User: The target is a sigma factor from Micromonosporaceae, possibly just one domain of it.

Target sequence: MTDRYPAPPEGFADFVTARSAALLRSAWLLTGDAGRAEDLLQTVLAGAWRRWSTVVAAGHPEAYLRRALFTTYVSWWRRPVAGRVPGRHATGGHRTR

Starting nanobody, numbered sequentially along the chain: QVKLQQSGGGLVQPGGSLRLSCAASESISVLSSMGWYRQAPGNQRELVATIGFFGYANYADSVKGRFTISRDNAKNTVYLQMNNLEPGDTAVYYCNLGLRGPGGDSYAYWGQGTQVTVSS

The predicted pose of the binder on its target:
Amino acid sequence: MTDRYPAPPEGFADFVTARSAALLRSAWLLTGDAGRAEDLLQTVLAGAWRRWSTVVAAGHPEAYLRRALFTTYVSWWRRPVAGRVPGRHATGGHRTR
Amino acid sequence: QVKLQQSGGGLVQPGGSLRLSCAASESISVLSSMGWYRQAPGNQRELVATIGFFGYANYADSVKGRFTISRDNAKNTVYLQMNNLEPGDTAVYYCNLGLRGPGGDSYAYWGQGTQVTVSS
């Protein structure tokens, strides 16, 4: 019925704000690019939103997010337009690497 | 429902400066991008600048080096500092807030616009 932006889970925004520098640094170390780092982090956080209560209950939310950054980054390299070789954005048969 | 209140703008001579502000009525999600678009009469609305929650800014080529976007997350406000204004910068400037929801849903909100006129 409503197209109103949903309220985030309790504690989510505060946690992200408190850990933002560390999480962004982790994303930057994976991507090597500030714009891609922000995109990666926001993508991961949107996914974590749905699972936040479970993530917190497991006791290690920052470790969960760092793992999600890595796994999502690897998934980005498997997309049709992205190459598997760092520094190349499209591939023409470079899978031997 | 988020509302965006714009301020700033006005009439300025070429070479002058203006600062635009846009404040959101509620706390802005960490999954957000804010920015400005502009529209001159008879033209399509075009991107001027955007800034993500974590601070990455992007600019249209026509304004690089002259305009600076910034945001104050504690005040839910985005700013556009416009320097060395040219007649071609004359337009209505619209604030934009883009939000990402759970599962990648997208939400967009717009300010009502503010006139910037650069005239000799």

Reply: All structures and outcomes here are computed, not measured, with each effect judged by comparing modelled interfaces.

User: What happens with S32->R in the binder's CDR1 and G101->A in CDR3?

Reply: This mutant is far less likely to bind, by the model, and has no reliable pose. Originally, S32 makes a backbone hydrogen bond to target Q42, while G101 grazes Y5, A46 and W49. Larger side chains may not fit here, but either substitution could be responsible.

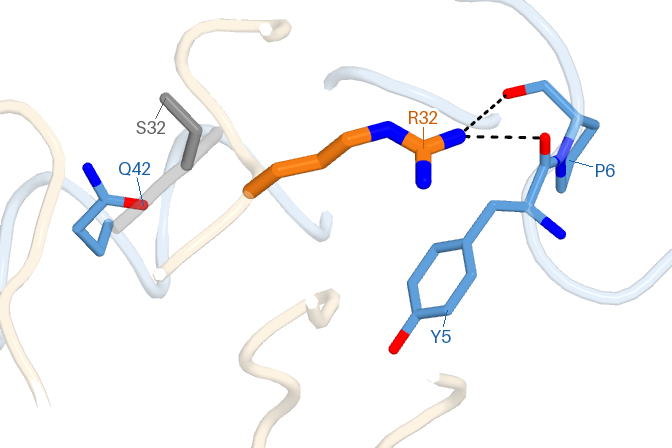
S32->R near target Y5, P6 and Q42, with the old side chain gray, the new one orange and target residues blue. In every panel, a dashed line is a polar contact in that particular model; the text goes by what most predictions agree on, which may be fewer bonds.

User: And V30->I with P102->R?

Reply: Predicted binding is greatly reduced. In CDR1, I30 keeps valine's contacts with target A13 and V16, adding F12 and a backbone hydrogen bond to Q42. In CDR3, R102 keeps target P6 but loses W49 and R50. Repulsion between the two arginines is plausible, though untested on its own.

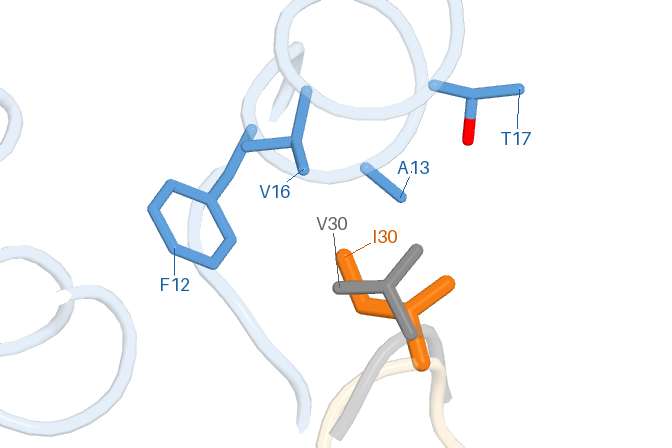
V30->I beside target F12, A13, V16 and T17.

User: What about F53->Y in CDR2?

Reply: Predicted binding is essentially unchanged. Both residues hydrogen-bond to target E38 through the backbone, so the added hydroxyl seems to offer little. The starting design remains the running best.

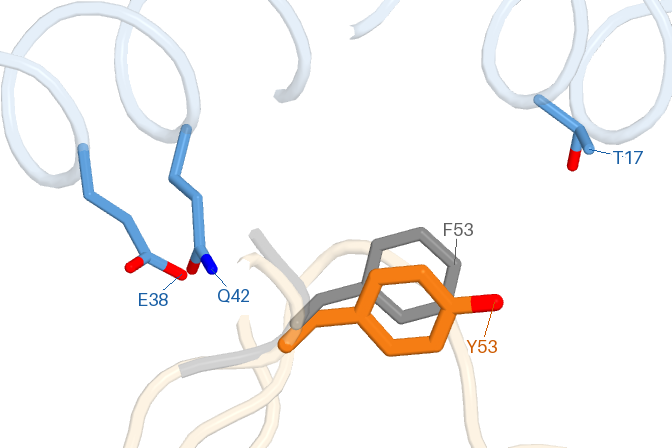
F53->Y with target T17, E38 and Q42.

User: Next door, F54->H?

Reply: The calculation disfavors it. F54 lies against target V16, S20, L24, E38, L41, Q42 and L45. Histidine makes side-chain hydrogen bonds to S20 and E38, but packs against only L24 and E38. The new polar bonds apparently cannot repay the loss of a larger, greasier ring among these leucines.

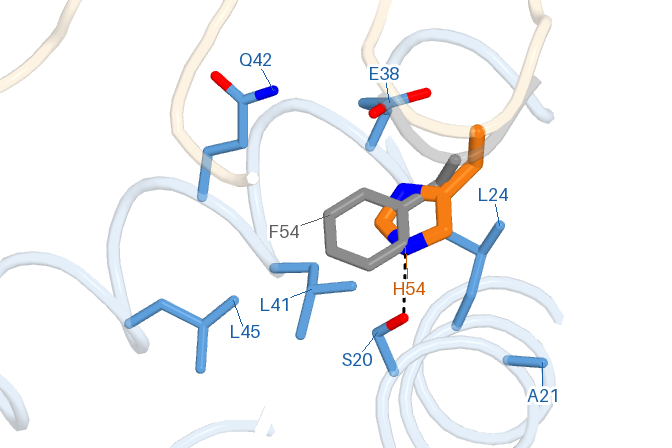
F54->H among target S20, L24, E38, L41, Q42 and L45.

User: How does S32->D with G101->L fare?

Reply: It is inferior by the score. D32 loses serine's backbone hydrogen bond to target Q42, while L101 gains packing against W49. The binder shifts, and its S29 and R100 lose their hydrogen bonds to target Y5. Those losses may outweigh the new hydrophobic contact.

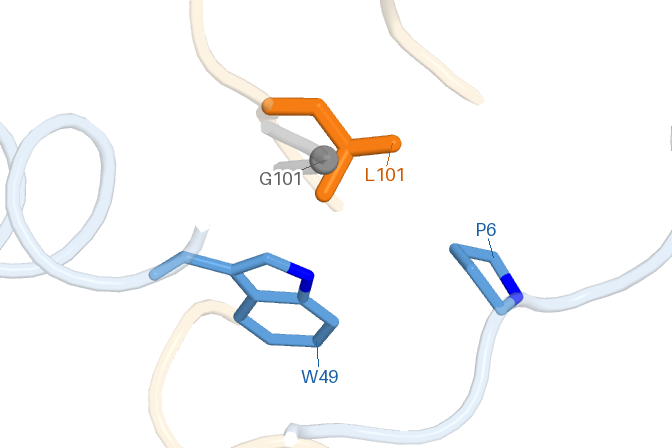
G101->L near target P6 and W49, with the old binder laid onto the new pose.

User: Suppose F54->L comes with L99->V and R100->I in CDR3?

Reply: The mutant is strongly disfavored by the calculation, with no dependable pose. It removes the F54 ring, shortens the side chain resting on target Y5, and replaces R100, which hydrogen-bonds to target T43, with a nonpolar residue. Any of these could matter.

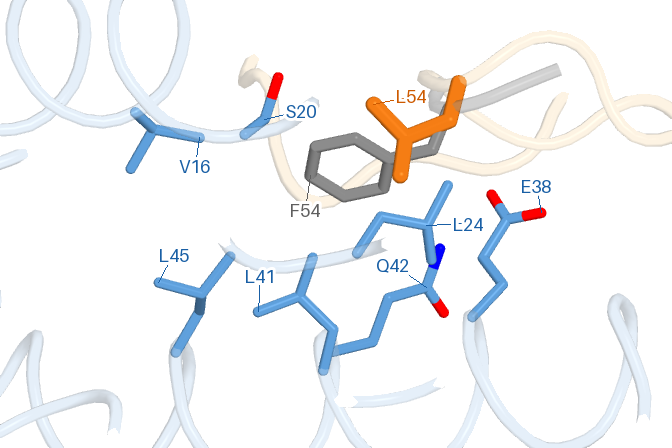
F54->L with target V16, S20, L24, E38, L41, Q42 and L45.

User: What does Y56->S do in CDR2?

Reply: Predicted binding is improved, making this the running best. Tyrosine lies against target A34, G35 and E38. Serine gives up the first two, keeps the backbone hydrogen bond to E38 and adds one from its hydroxyl. Binder G55 also gains a backbone bond to E38. A small polar residue probably lets the loop settle around that carboxylate.

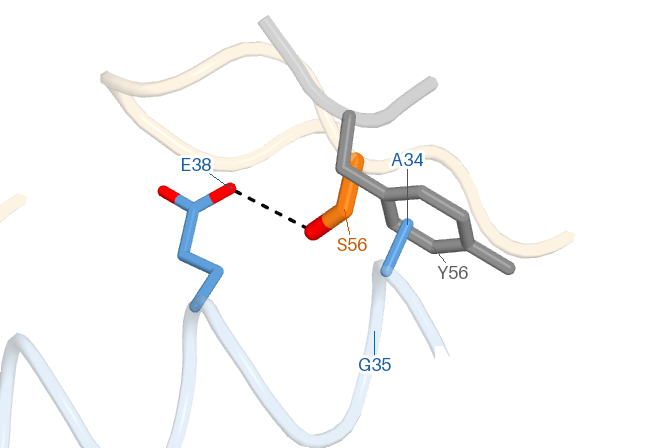
Y56->S beside target A34, G35 and E38.

User: On that background, A108->D in CDR3?

Reply: Predicted binding stays about the same. Neither residue makes lasting contact with the target, and the substitution is not kept.

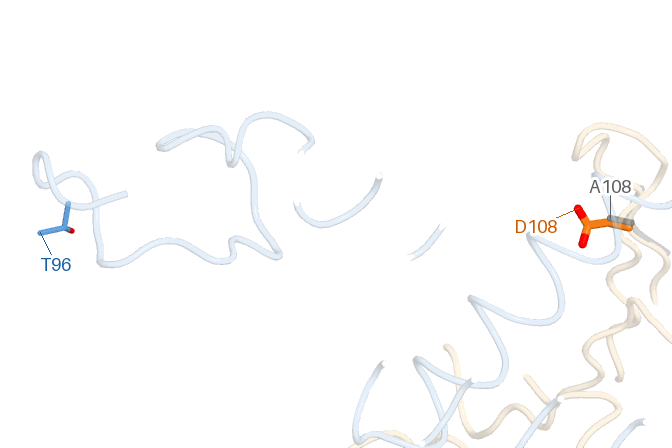
A108->D with target T96.

User: And V30->F, D105->E and A108->D together?

Reply: This mutant is more likely to bind, by the model, and all three substitutions enter the running best. V30 packs only against target V16 in this background, whereas F30 reaches F12, V16, L45 and W49 and makes a backbone hydrogen bond to Q42. Positions 105 and 108 have no persistent target contact before or after. Filling the hydrophobic patch is the likeliest explanation, although F30 is not tested alone.

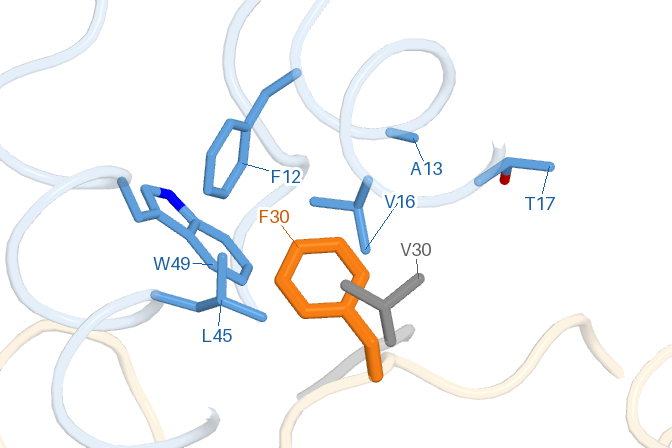
V30->F among target F12, A13, V16, T17, L45 and W49.

User: What about F30->M, P102->W and Y107->M?

Reply: By the score, it is far inferior. M30 packs against just A13 and V16 of the target, losing F12, L45 and W49. In CDR3, W102 still covers target P6 and W49 but loses the backbone bond to R50, and M107 only brushes Y5, where tyrosine packs. The pose moves too, so the cost may be shared.

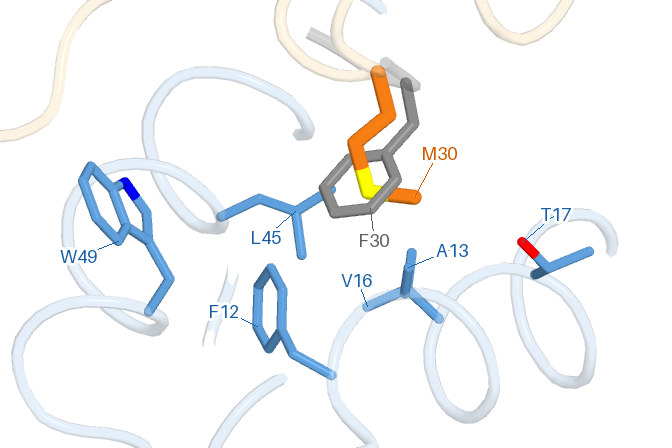
F30->M with target F12, A13, V16, T17, L45 and W49.

User: And P102->L by itself?

Reply: The calculation rates it about level with the running best. Leucine keeps proline's contacts with target P6, W49 and R50 and adds Y5 and A46. However, the binder shifts, breaking contacts from its S29 and L99 to Y5 and from F54 to L24. Gains and losses seem to cancel, and proline stays.

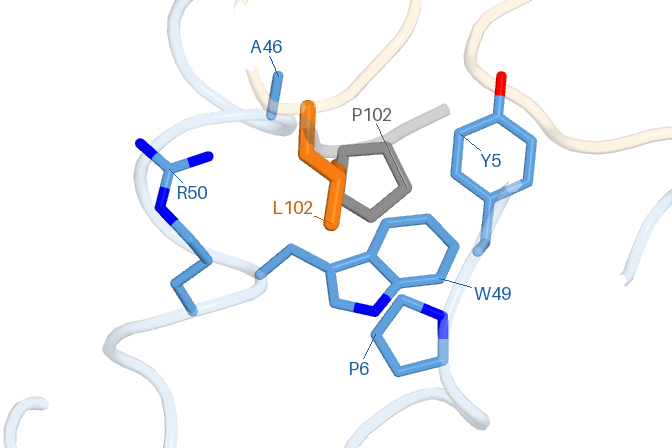
P102->L among target Y5, P6, A46, W49 and R50.

User: How about F30->K, F54->L and G55->I?

Reply: Predicted binding falls sharply, and the model finds no convincing pose. The substitutions put a charge where F30 meets hydrophobic target residues, remove the F54 ring, and add a branched side chain where G55 bonds to target E38. Their individual costs are unknown.

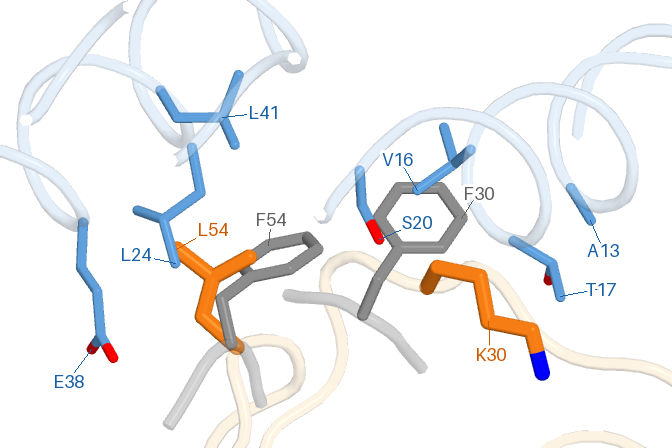
F54->L and F30->K with target A13, V16, T17, S20, L24, E38 and L41.

User: And F30->L, L99->Y and P102->V?

Reply: By the model, this mutant is much less likely to bind. L30 packs against target F12, A13 and V16 but misses L45 and W49. Y99 rests on target Y5 as leucine does, while V102 loses P6 and the backbone bond to R50. The pose shifts, and binder R100 and Y107 let go of Y5. Both CDR1 and CDR3 appear less well seated.

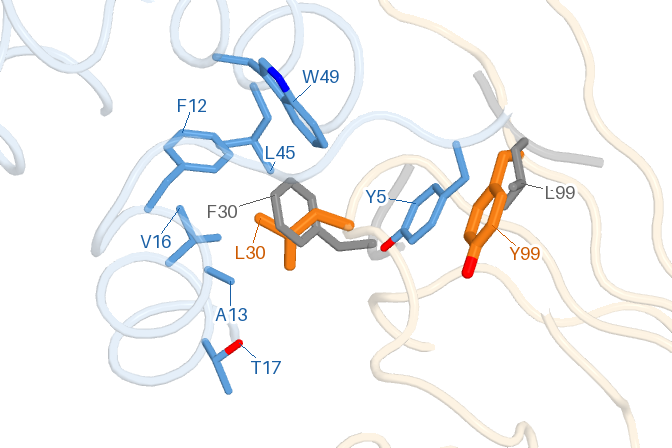
F30->L and L99->Y with target Y5, F12, A13, V16, T17, L45 and W49.

User: What does P102->F do alone?

Reply: It is disfavored by the calculation. Phenylalanine retains packing with target P6 and W49 and the backbone bond to R50, and adds packing against R50, so the contacts do not explain the result.

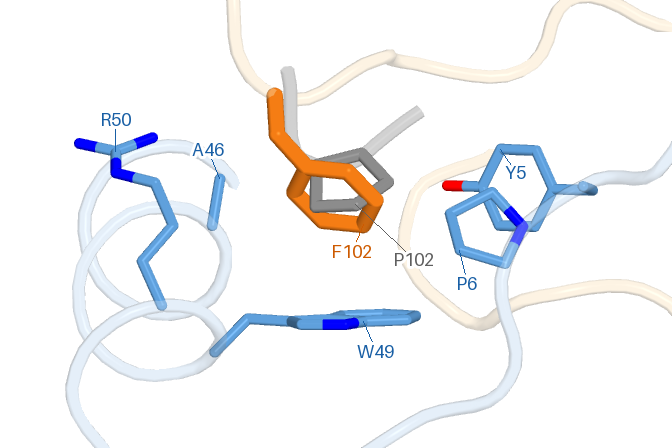
P102->F beside target Y5, P6, A46, W49 and R50.

User: What about S29->Y in CDR1 with G55->L?

Reply: Predicted binding is much reduced. Y29 packs against target Y5 and P8 but loses serine's hydrogen bond to Y5. L55 keeps the backbone bond to E38. Meanwhile, binder F30 loses target W49 and F54 loses V16, suggesting that added bulk at one or both sites unsettles the neighboring rings.

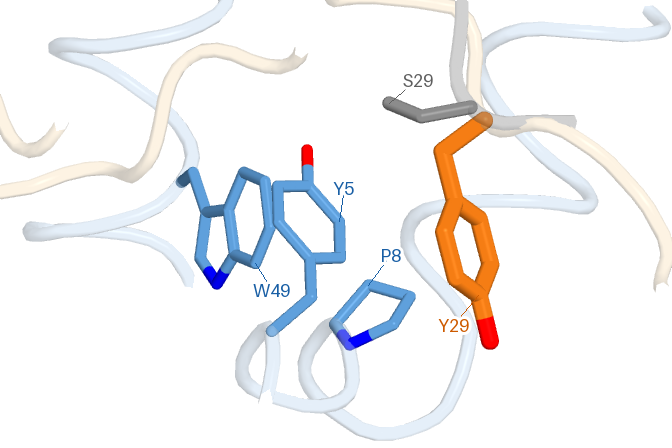
S29->Y near target Y5, P8 and W49.

User: And S29->L, F54->Y and Y107->W?

Reply: The mutant is markedly inferior by the score. L29 reaches target P8 but cannot make serine's hydrogen bond to Y5. Y54 gains a hydrogen bond to S20 while losing V16, Q42 and L45. W107 spreads beyond Y5 to R4, P6 and H89, yet the binder shifts and its F30 leaves target W49. Wider contact at the edge apparently cannot offset poorer central packing.

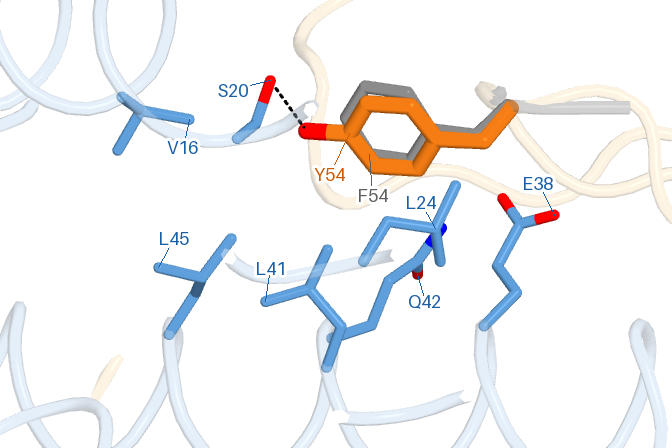
F54->Y among target V16, S20, L24, E38, L41, Q42 and L45, with the old binder laid onto the new pose.

User: What happens with G98->N and G103->Y in CDR3?

Reply: The calculation favors this mutant, which becomes the running best. G103 hardly reaches target R50, whereas Y103 packs against it, a pairing that suits an aromatic ring and a flat, positively charged group. Position 98 makes no sustained target contact either way. Tyrosine is the more evident contributor, but asparagine could affect the loop's shape.

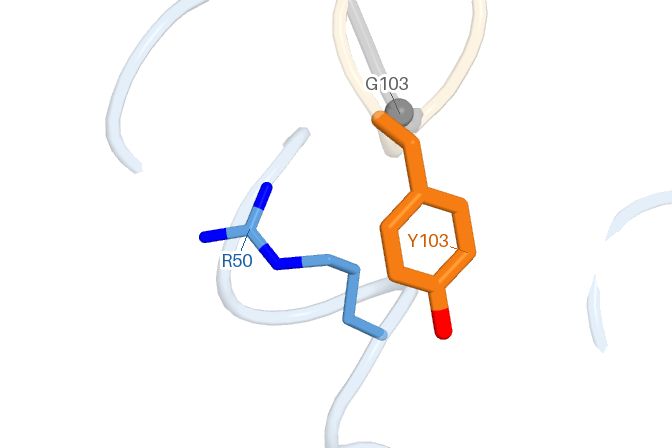
G103->Y beside target R50.

User: Which design is best overall?

Reply: The one carrying V30->F, Y56->S, G98->N, G103->Y, D105->E and A108->D. It is far more likely to bind than the start, by the model, and its interface is predicted with confidence.

Final sequence: QVKLQQSGGGLVQPGGSLRLSCAASESISFLSSMGWYRQAPGNQRELVATIGFFGSANYADSVKGRFTISRDNAKNTVYLQMNNLEPGDTAVYYCNLNLRGPYGESYDYWGQGTQVTVSS

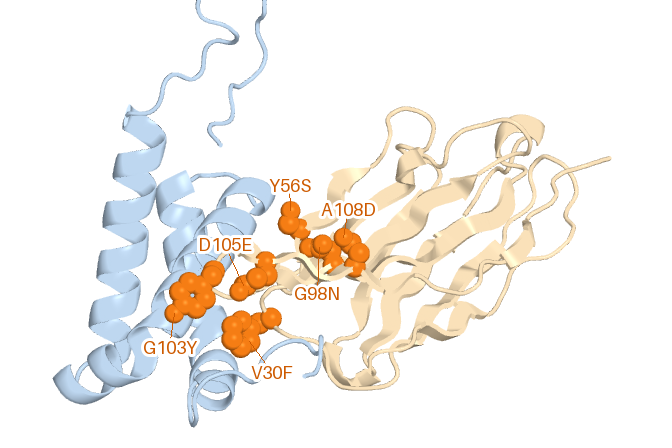
The whole final complex, with the target pale blue, the binder pale orange and side chains that differ from the start as orange spheres.

User: What does this target want from a binder?

Reply: The predictions favor hydrophobic side chains against its helices: binder F30 on target F12, V16, L45 and W49, L31 on L45, A46 and W49, and F54 among L24, L41 and L45. Phenylalanine at 54 outperforms histidine directly, while support for it at 30 comes from combined substitutions.

Around target E38, they favor backbone hydrogen bonds from binder positions 53 to 56, with a small polar serine at 56. Position 53 accepts phenylalanine or tyrosine.

Target Y5 is held by hydrogen bonds from binder S29 and R100 and by packing from L99 and Y107, while R100 also bonds to T43. Near target W49 and R50, the predictions favor proline or leucine at 102 and probably tyrosine at 103.

They argue against histidine at 54 and phenylalanine at 102. Enlarging the binder's S29, S32, G55 or G101 also looks risky, although each is changed only in combination. Extra contacts do not guarantee better predicted binding, especially when they come at the expense of hydrophobic packing or the hydrogen bonds to Y5.